# Mutations in an antibody Fv modelled against a gamma-butyrobetaine hydroxylase-like protein

The target is a gamma-butyrobetaine hydroxylase-like N-terminal domain-containing protein from Planctomycetota.

Target sequence: MNTNTPKVITKSDPARISIAWADGQSSSYSAAELRRICPCAHCVDELTGRKLLDPKTVPQDLLHRQVRLVGRYALRIEFSDGHQTGLYQFDFLRSHAPVDSAPTSGGTSQDQ

Starting Fv, numbered sequentially along each chain: VH: QVQLVQSGAEVKKPGASVKVSCKASGYNFLDYTIHWVRQAPGQGLEYMGWILVSSNITNYAQKFQGRVTMTRDTSISTVYMEVRRLRSDDTAVYYCATNHFFVYVWGQGTLVTVSS VL: DIVMTQSPSSLSASVGDRVTITCRASQNIDDDLHWYQHEPGKAPKLLIYAASYRGGGVTSRFSGSGSGTDFTLTISTLQPEDFATYYCLQADPYTRTFGGGTKVDIK

The predicted pose of the binder on its target:
């Protein structure tokens, strides 16, 4: 819960979304990865959990078009294929973070 | 250390083309975009566009559509930005930049002078 | 396209002054705003990203605030090295646009 609170979310790269978490960890997701794991009812059967989206149909060069914060708990993402129905809770994003983490001290200022 | 190193200054005549290189190091080149920005003498910073280096997708600001081409050579981690049909008002310092996670890195700049 | 209106276009200030620079976006951009410091002959230097977070090596006298359409860069105690031109950048990858700049000159 507290560890899954985003501190900073950047969408400046059209193909990636990156999150610095309140606990100091960082995650970076390609738009294609996020599209393949979309949790919406068009992509996942709500009753069975079966994946309805064939992930092979998601192009590797997919881009995000819009990224919106929903309340304090999720992102809604519109992709370049027109898909925009997925609600990505921060708990979900954290649990699906790629194994290779961002550099621990890149870009962030140290006051010295 | 993320680093972008650009090619040297160039002098061109109106109507010619210029191709500026930007060599990246210190990160996984294929994972991020390269952006281009210029500044004409006495003017503000002007955004030109970006290239997604993994798939060669580009996006150009409307002012530059049709005159600018961005390409890359992934074997040497290098992006190229070409401006065609140069005019005197294309005289500027041209910068490449990248957003590696939360690390924002700029090249040193390349002066392109367009004069008769 | 999103228009970034930066003000003032220039100002004169003394060492030790508190300086405030603003940017207004023509539509909501959430916190997708960066502040850059630029000296002629050098690459731009990132000061603030995501409206309020300091970039690497940036001293605490620089701070940013705002979200949505109205954003502020503050220099709490102006130093001799701070006389430069400052730019805001709307960082949405499809509408990326600089503000017009604010030149900070010594009084």
């Amino acid at each position: 819960m507290n560890t899954n609170t985003p501190k900073v979310i950047t969408k400046s790269d059209p193909a990636r979304i990156s999150i610095a978490w309140a606990d100091g960890q960082s995650s970076s997701y390609s738009a294609a990865e996020l599209r393949r794991i979309c949790p919406c009812a068009h992509c996942v059967d709500e009753l069975t959990g079966r994946k309805l989206l064939d992930p092979k149909t998601v192009p590797q060069d997919l881009l995000h078009r819009q990224v919106r914060l929903v309340g304090r708990y999720a992102l809604r993402i519109e992709f370049s294929d027109g898909h925009q129905t997925g609600l990505y809770q921060f708990d979900f994003l954290r649990s699906h973070a790629p194994v290779d983490s961002a550099p621990t001290s890149g870009g962030t200022s140290q006051d010295q | 250390q993320v680093q972008l190193v650009q090619s040297g200054a160039e002098v061109k005549k109106p109507g010619a083309s210029v191709k500026v290189s930007c060599k990246a190091s210190g990160y996984n080149f294929l994972d991020y975009t390269i952006h281009w920005v210029r500044q004409a003498p006495g003017q503000g910073l002007e955004y030109m566009g970006w290239i997604l280096v993994s798939s060669n997708i580009t996006n150009y600001a409307q002012k530059f559509q049709g005159r600018v081409t961005m390409t890359r050579d992934t074997s040497i981690s290098t992006v190229y930005m070409e401006v065609r049909r140069l005019r005197s008002d294309d005289t500027a310092v041209y910068y490449c930049a990248t957003n590696h996670f939360f690390v924002y890195v700029w090249g040193q700049g390349t002066l392109v002078t367009v004069s008769s | 396209d999103i228009v970034m209106t930066q003000s003032p276009s220039s100002l004169s200030a003394s060492v030790g002054d508190r300086v405030t620079i603003t940017c207004r976006a023509s539509q909501n951009i959430d916190d997708d705003l960066h502040w850059y410091q630029h000296e002629p002959g050098k690459a731009p230097k990132l000061l603030i990203y995501a409206a309020s977070y300091r970039g690497g090596g940036v001293t605490s006298r620089f701070s940013g605030s705002g979200s949505g359409t109205d954003f502020t860069l503050t220099i709490s105690t102006l130093q001799p090295e701070d006389f430069a031109t400052y730019y805001c950048l709307q960082a949405d990858p499809y509408t990326r646009t600089f503000g017009g700049g604010t030149k900070v000159d010594i009084k």

All structures and mutational effects described here come from computation, not from experiment.

## Round 1: VL Y94D

VL Y94D is predicted to bind far worse than the starting design, which remains the reference. In CDR-L3, VL Tyr94 hydrogen-bonds to the backbone of target His64. Aspartate is probably too short to reach this partner, although the mutant cannot be placed reliably on the target.

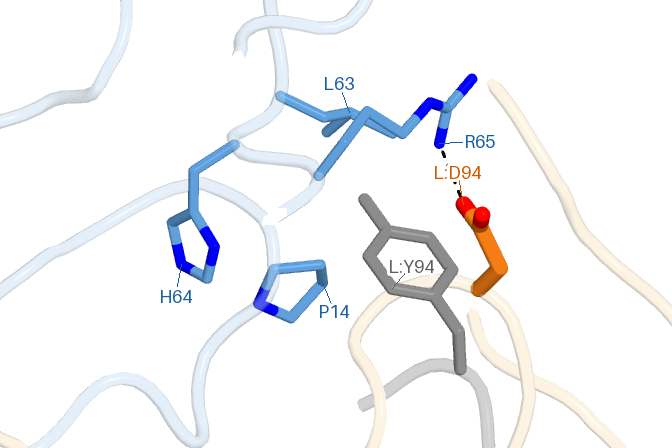
VL Y94D near target Pro14, Leu63, His64 and Arg65, with the old side chain in gray, the new one in orange and target residues in blue. These views use one predicted model apiece and draw its polar contacts as dashes; some don't hold up in repeat predictions, and the text doesn't count them.

## Round 2: VH T33K and VL D32Q

Together, VH T33K and VL D32Q are predicted to destabilize the complex severely. In the reference, VH Thr33 (CDR-H1) touches target Asp13 and Pro14, with a backbone hydrogen bond to Asp13, while VL Asp32 (CDR-L1) forms a salt bridge with target Lys11. Lysine adds length and glutamine removes a charge. No dependable pose emerges, and either mutation could be responsible.

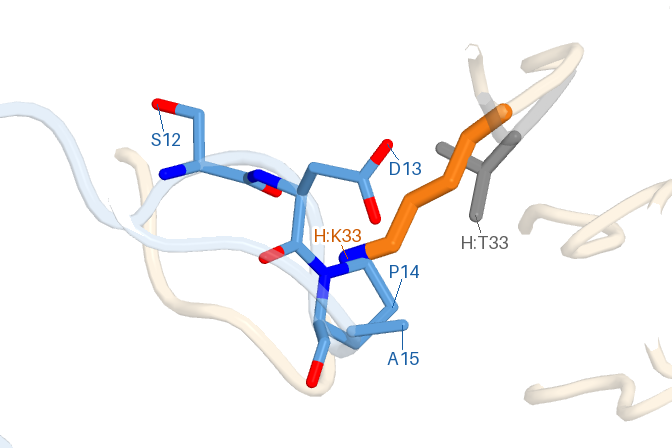
VH T33K, laid onto the earlier design's pose, near target Ser12, Asp13, Pro14 and Ala15.

## Round 3: VH F102R

With VH F102R, predicted affinity decreases sharply. VH Phe102 in CDR-H3 lies across the target strand residues Val8, Thr10, Ser18, Ile19 and Ala20. The mutant's binding mode is uncertain, but a flexible, charged arginine is likely a poor substitute for a flat ring on this uncharged surface.

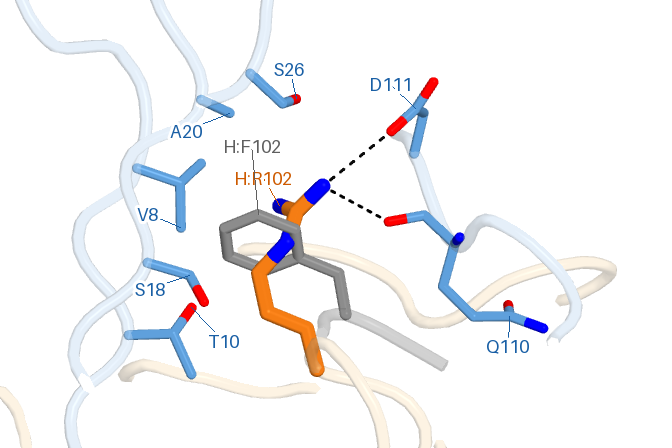
VH F102R near target Val8, Thr10, Ser18, Ala20 and Ser26.

## Round 4: VL Y94F

VL Y94F is predicted to be harmful, though less so than aspartate at this position. The mutant again lacks a trustworthy pose. Because phenylalanine keeps the ring and omits only the hydroxyl, the result suggests that the hydrogen bond to the target His64 backbone matters.

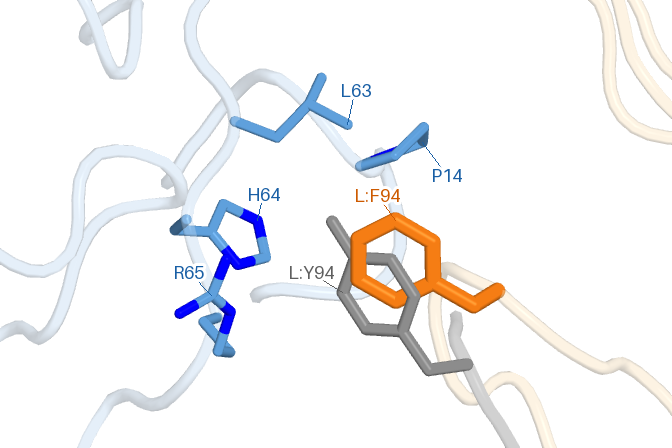
VL Y94F near target Pro14, Leu63, His64 and Arg65.

## Round 5: VL D32E and Y53H

The combination of VL D32E and Y53H is predicted to bind better and becomes the reference. VL Glu32 trades aspartate's salt bridge with target Lys11 for hydrogen bonds to Thr10, Ser12 and the Lys11 backbone, plausibly through its longer reach. In CDR-L2, VL His53 keeps tyrosine's contact with target Val8 but loses Lys7, including a backbone hydrogen bond.

The pose shifts: VL His34 gains a hydrogen bond to target Ser12, VL Tyr94 meets target Leu63, and VH Thr33 loses its packing against target Asp13. Neither mutation can be credited alone.

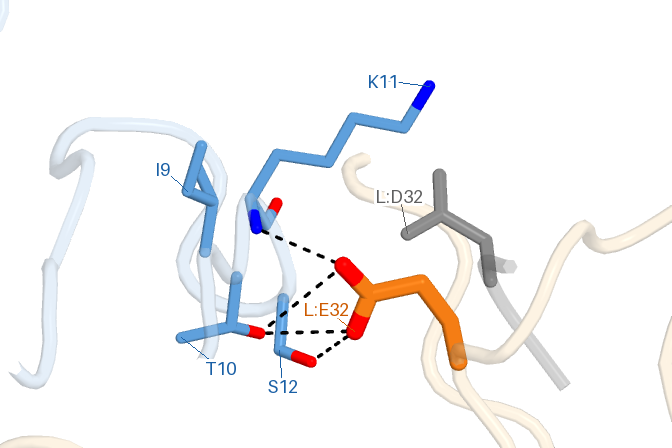
VL D32E near target Ile9, Thr10, Lys11 and Ser12.

## Round 6: VH I57R

The modelled interaction gets stronger with VH I57R, which is carried forward. In CDR-H2, VH Ile57 simply rests against target Asp61. Arginine preserves that contact, hydrogen-bonds to the Asp61 backbone and extends to Leu63. A long side chain tipped with hydrogen-bond donors appears to suit this target loop.

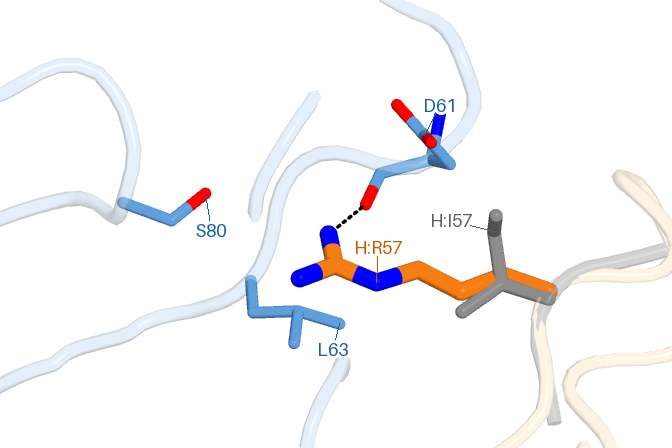
VH I57R near target Asp61, Leu63 and Ser80.

## Round 7: VL D30E

VL D30E is predicted to be harmless but no improvement, so the reference is unchanged. Either acid at this CDR-L1 position forms a salt bridge with target Lys11, whose flexibility probably accommodates both lengths. A new contact between VL Tyr94 and target Pro14 brings no evident benefit.

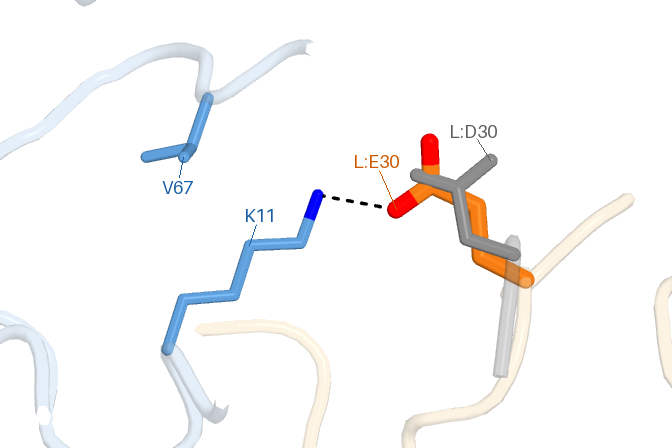
VL D30E near target Lys11 and Val67.

## Round 8: VH T33N

For VH T33N, predicted affinity decreases greatly. In the reference, VH Thr33 hydrogen-bonds to target Asp13 and sits against Pro14, whereas asparagine only grazes them. VL Glu32 and His34 also lose their hydrogen bonds to target Ser12, and VL Glu32 loses its packing with Thr10. Threonine's compact, branched shape may help seat this whole target loop.

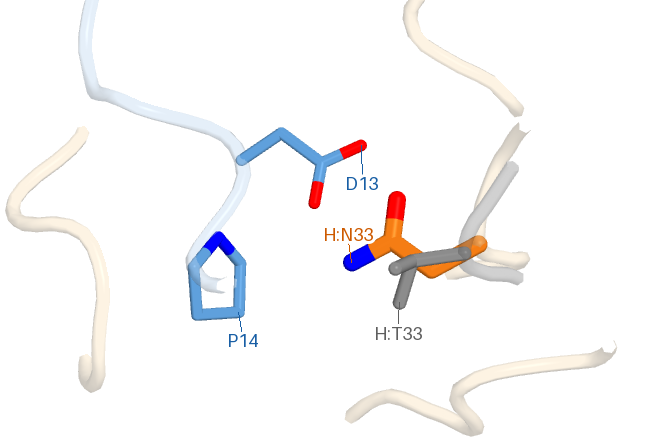
VH T33N near target Asp13 and Pro14.

## Round 9: VH F101Y and VL E32D

Pairing VH F101Y with VL E32D is predicted to destabilize the complex. In CDR-H3, VH Tyr101 retains phenylalanine's contacts with target Ser26, Ser27, Ser28 and Pro103, and adds a hydrogen bond to target Asp100. VL Asp32 regains the Lys11 salt bridge but gives up glutamate's hydrogen bonds to target Thr10, Lys11 and Ser12. That exchange could explain the decline, although the mutations are not separated.

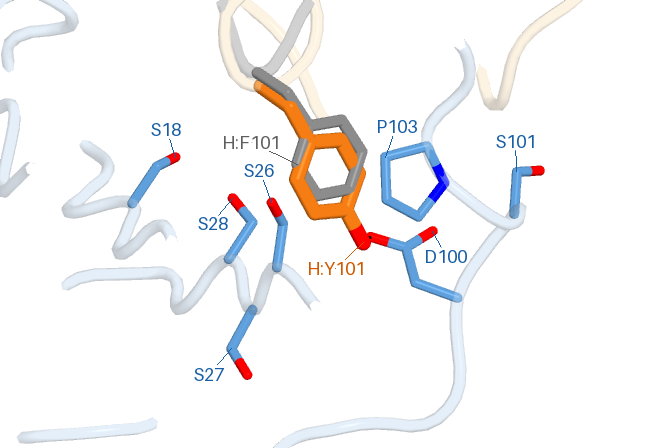
VH F101Y near target Ser26, Ser27, Ser28, Asp100 and Pro103.

## Round 10: VH F101G

VH F101G is predicted to be helpful and joins the reference. Removing the ring sacrifices its packing with target Ser26 to Ser28 and Pro103, leaving only glancing contacts with Thr10, Ser18 and Ser28. Target Arg16 now lies against VH His100, losing its packing with VH Tyr32 and a backbone hydrogen bond from VH Asp31. These contacts do not readily explain the gain; glycine may let CDR-H3 settle more comfortably.

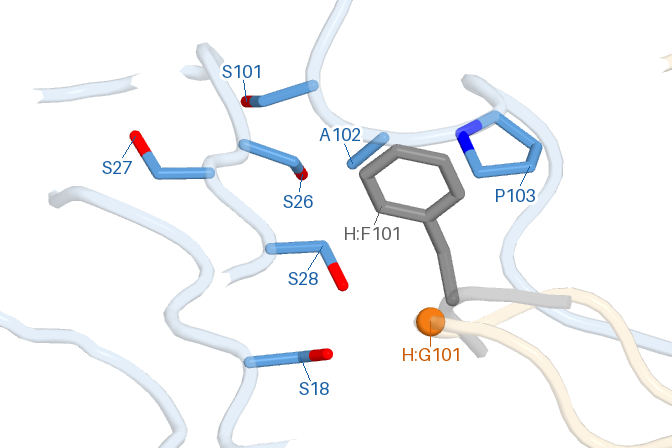
VH F101G near target Ser18, Ser26, Ser27, Ser28 and Pro103.

## Round 11: VH S54N and F102L

With VH S54N and F102L, the modelled interaction gets much weaker. In CDR-H2, VH Asn54 touches target Gln60 but lacks serine's backbone hydrogen bond to it. VH Leu102 reaches only Thr10 and Ala20 of the broad target patch covered by phenylalanine.

The pose shifts, separating VH Ser55 from target Gln60, returning target Arg16 from VH His100 to VH Tyr32, and letting VH Tyr104 hydrogen-bond to target Ser12. Reduced strand coverage is a plausible cause, but either mutation may contribute.

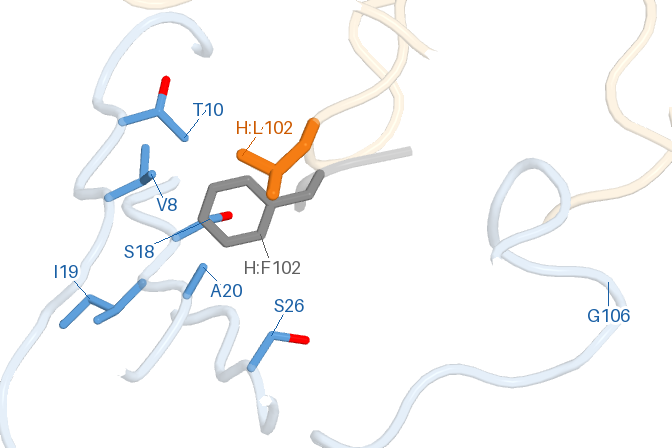
VH F102L near target Val8, Thr10, Ser18, Ile19, Ala20 and Ser26.

## Round 12: VL A91E

VL A91E is predicted to bind worse. In CDR-L3, VL Ala91 sits against target Ser12, and glutamate adds a hydrogen bond to it. However, the pose moves, breaking the salt bridge from VL Asp30 to target Lys11 and the packing of VH Ser55 and His100 with target Gln60 and Arg16. New CDR-H1 contacts with target Asp13 and Arg16 apparently do not compensate. The site may be too tight for glutamate.

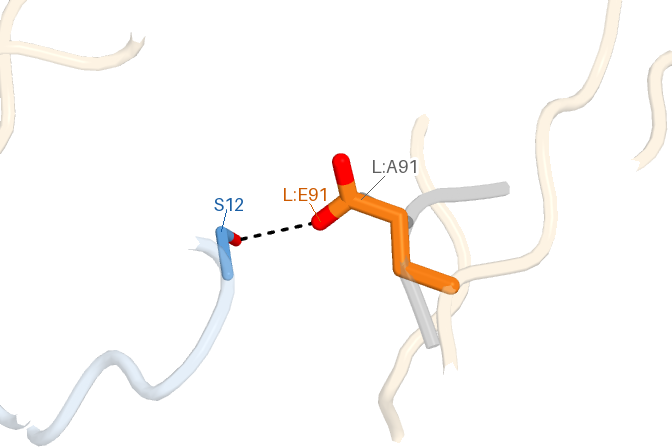
VL A91E near target Ser12.

## Round 13: VL E32Y

VL E32Y is predicted to be very harmful. In the reference, VL Glu32 hydrogen-bonds to the backbone of target Lys11 and Ser12 and to the Ser12 side chain. A bulky, neutral ring probably cannot reproduce this carboxylate network, though the mutant's placement is too uncertain to tell.

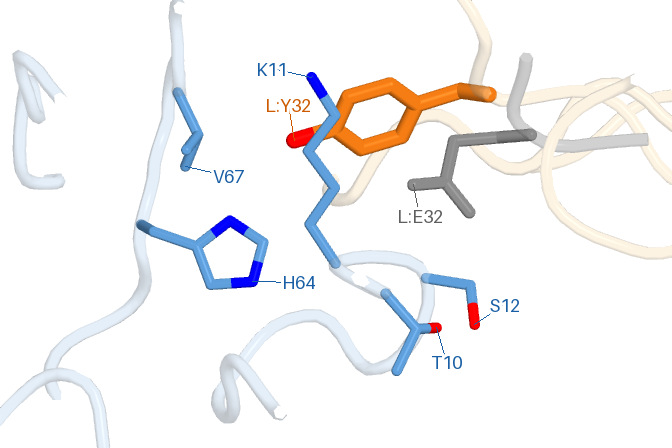
VL E32Y near target Thr10, Lys11, Ser12, His64 and Val67.

## Round 14: VL H53L and A91S

Predicted affinity decreases steeply when VL H53L and A91S are combined. VL Leu53 touches target Val8 as histidine does, but VL Ser91 does not maintain alanine's contact with target Ser12. In the altered pose, CDR-H1 gains contacts with target Asp13 and Arg16, while VH Ser55, His100 and Phe102 lose packing with target Gln60, Arg16 and Ser26, respectively. This resembles the A91E rearrangement, pointing to VL position 91 without clearing H53L.

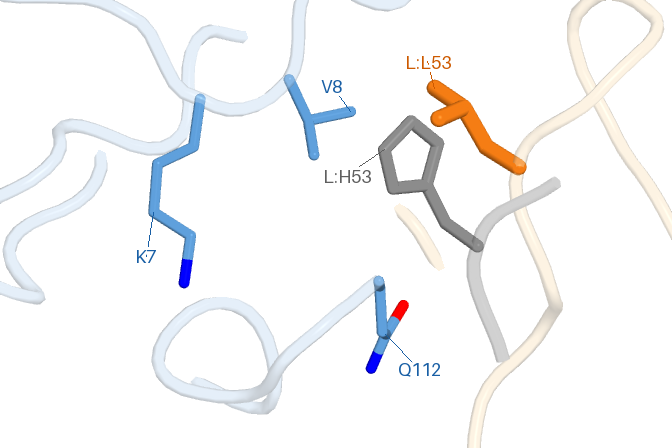
VL H53L near target Lys7 and Val8.

## Round 15: VL A91G

The modelled interaction gets weaker with VL A91G. Lacking a methyl group, glycine hardly reaches target Ser12, and VL Glu32 loses its hydrogen bond to that residue's backbone. VH Ser55 also parts from target Gln60, although VL Pro93 meets target Pro14. Alanine seems to fill this space without crowding it.

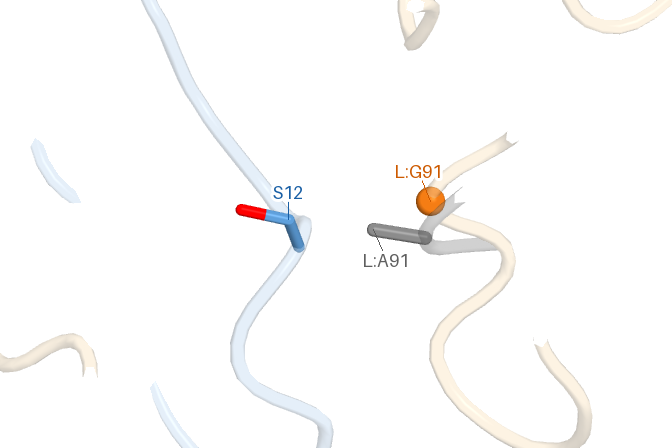
VL A91G near target Ser12.

## Round 16: VL D30E

Repeated on the reference that now includes VH Gly101, VL D30E leaves predicted affinity essentially unchanged and is not retained. The salt bridge to target Lys11 persists, and an added contact between VH Tyr27 and target Pro103 makes no apparent difference.

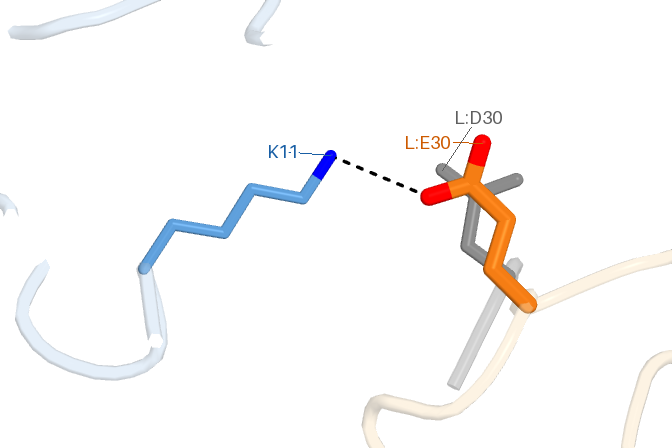
VL D30E near target Lys11.

## Round 17: VH Y104S and VL E32W

VH Y104S with VL E32W is predicted to bind far worse, and no credible pose is obtained. In the reference, VH Tyr104 (CDR-H3) only skims target Thr10, Ser12 and Thr108, whereas VL Glu32 is hydrogen-bonded to Lys11 and Ser12. Given the E32Y result, tryptophan is the likelier cause, but the smaller serine could also leave CDR-H3 less well supported.

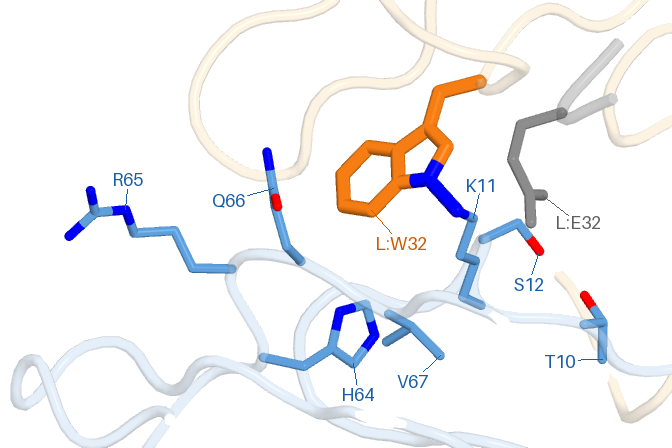
VL E32W near target Thr10, Lys11, Ser12, His64 and Val67.

## Final design and target preferences

The best design overall is that of round 10, carrying VH I57R and F101G with VL D32E and Y53H. It is predicted to bind far better than the starting Fv, and its modelled interface is moderately confident.

Final Fv: VH: QVQLVQSGAEVKKPGASVKVSCKASGYNFLDYTIHWVRQAPGQGLEYMGWILVSSNRTNYAQKFQGRVTMTRDTSISTVYMEVRRLRSDDTAVYYCATNHGFVYVWGQGTLVTVSS VL: DIVMTQSPSSLSASVGDRVTITCRASQNIDDELHWYQHEPGKAPKLLIYAASHRGGGVTSRFSGSGSGTDFTLTISTLQPEDFATYYCLQADPYTRTFGGGTKVDIK

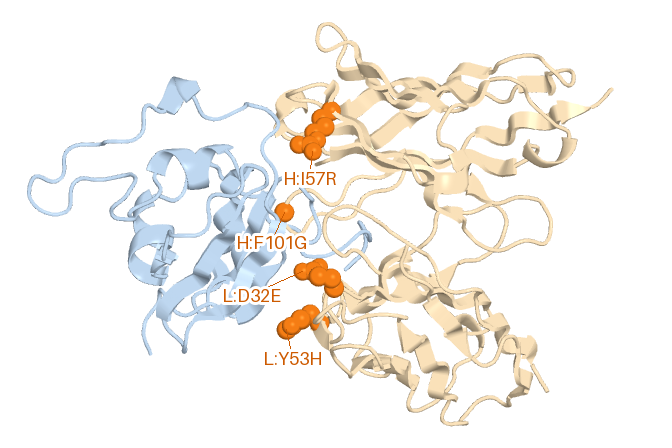
The final complex, with the target in pale blue, the binder in pale orange and side chains that differ from the start as orange spheres.

Along the target loop from Lys11 to Pro14, the predictions favor closely fitted, mostly polar partners: glutamate at VL 32, alanine at VL 91, threonine at VH 33 and either acid at VL 30. VL His34 and Arg96, neither of them varied, add hydrogen bonds to target Ser12.

On the target strands around Val8, Thr10 and Ser18 to Ala20, they favor phenylalanine at VH 102, with glycine preferred to a second ring at VH 101. At the target loop spanning Asp61 to His64, they favor long side chains that can donate hydrogen bonds to its backbone, namely arginine at VH 57 and tyrosine at VL 94.

The predictions argue against aromatic bulk at VL 32, a charge or reduced coverage at VH 102, loss of the VL Tyr94 hydroxyl, and changes in size at VH 33 or VL 91, even when these add a hydrogen bond.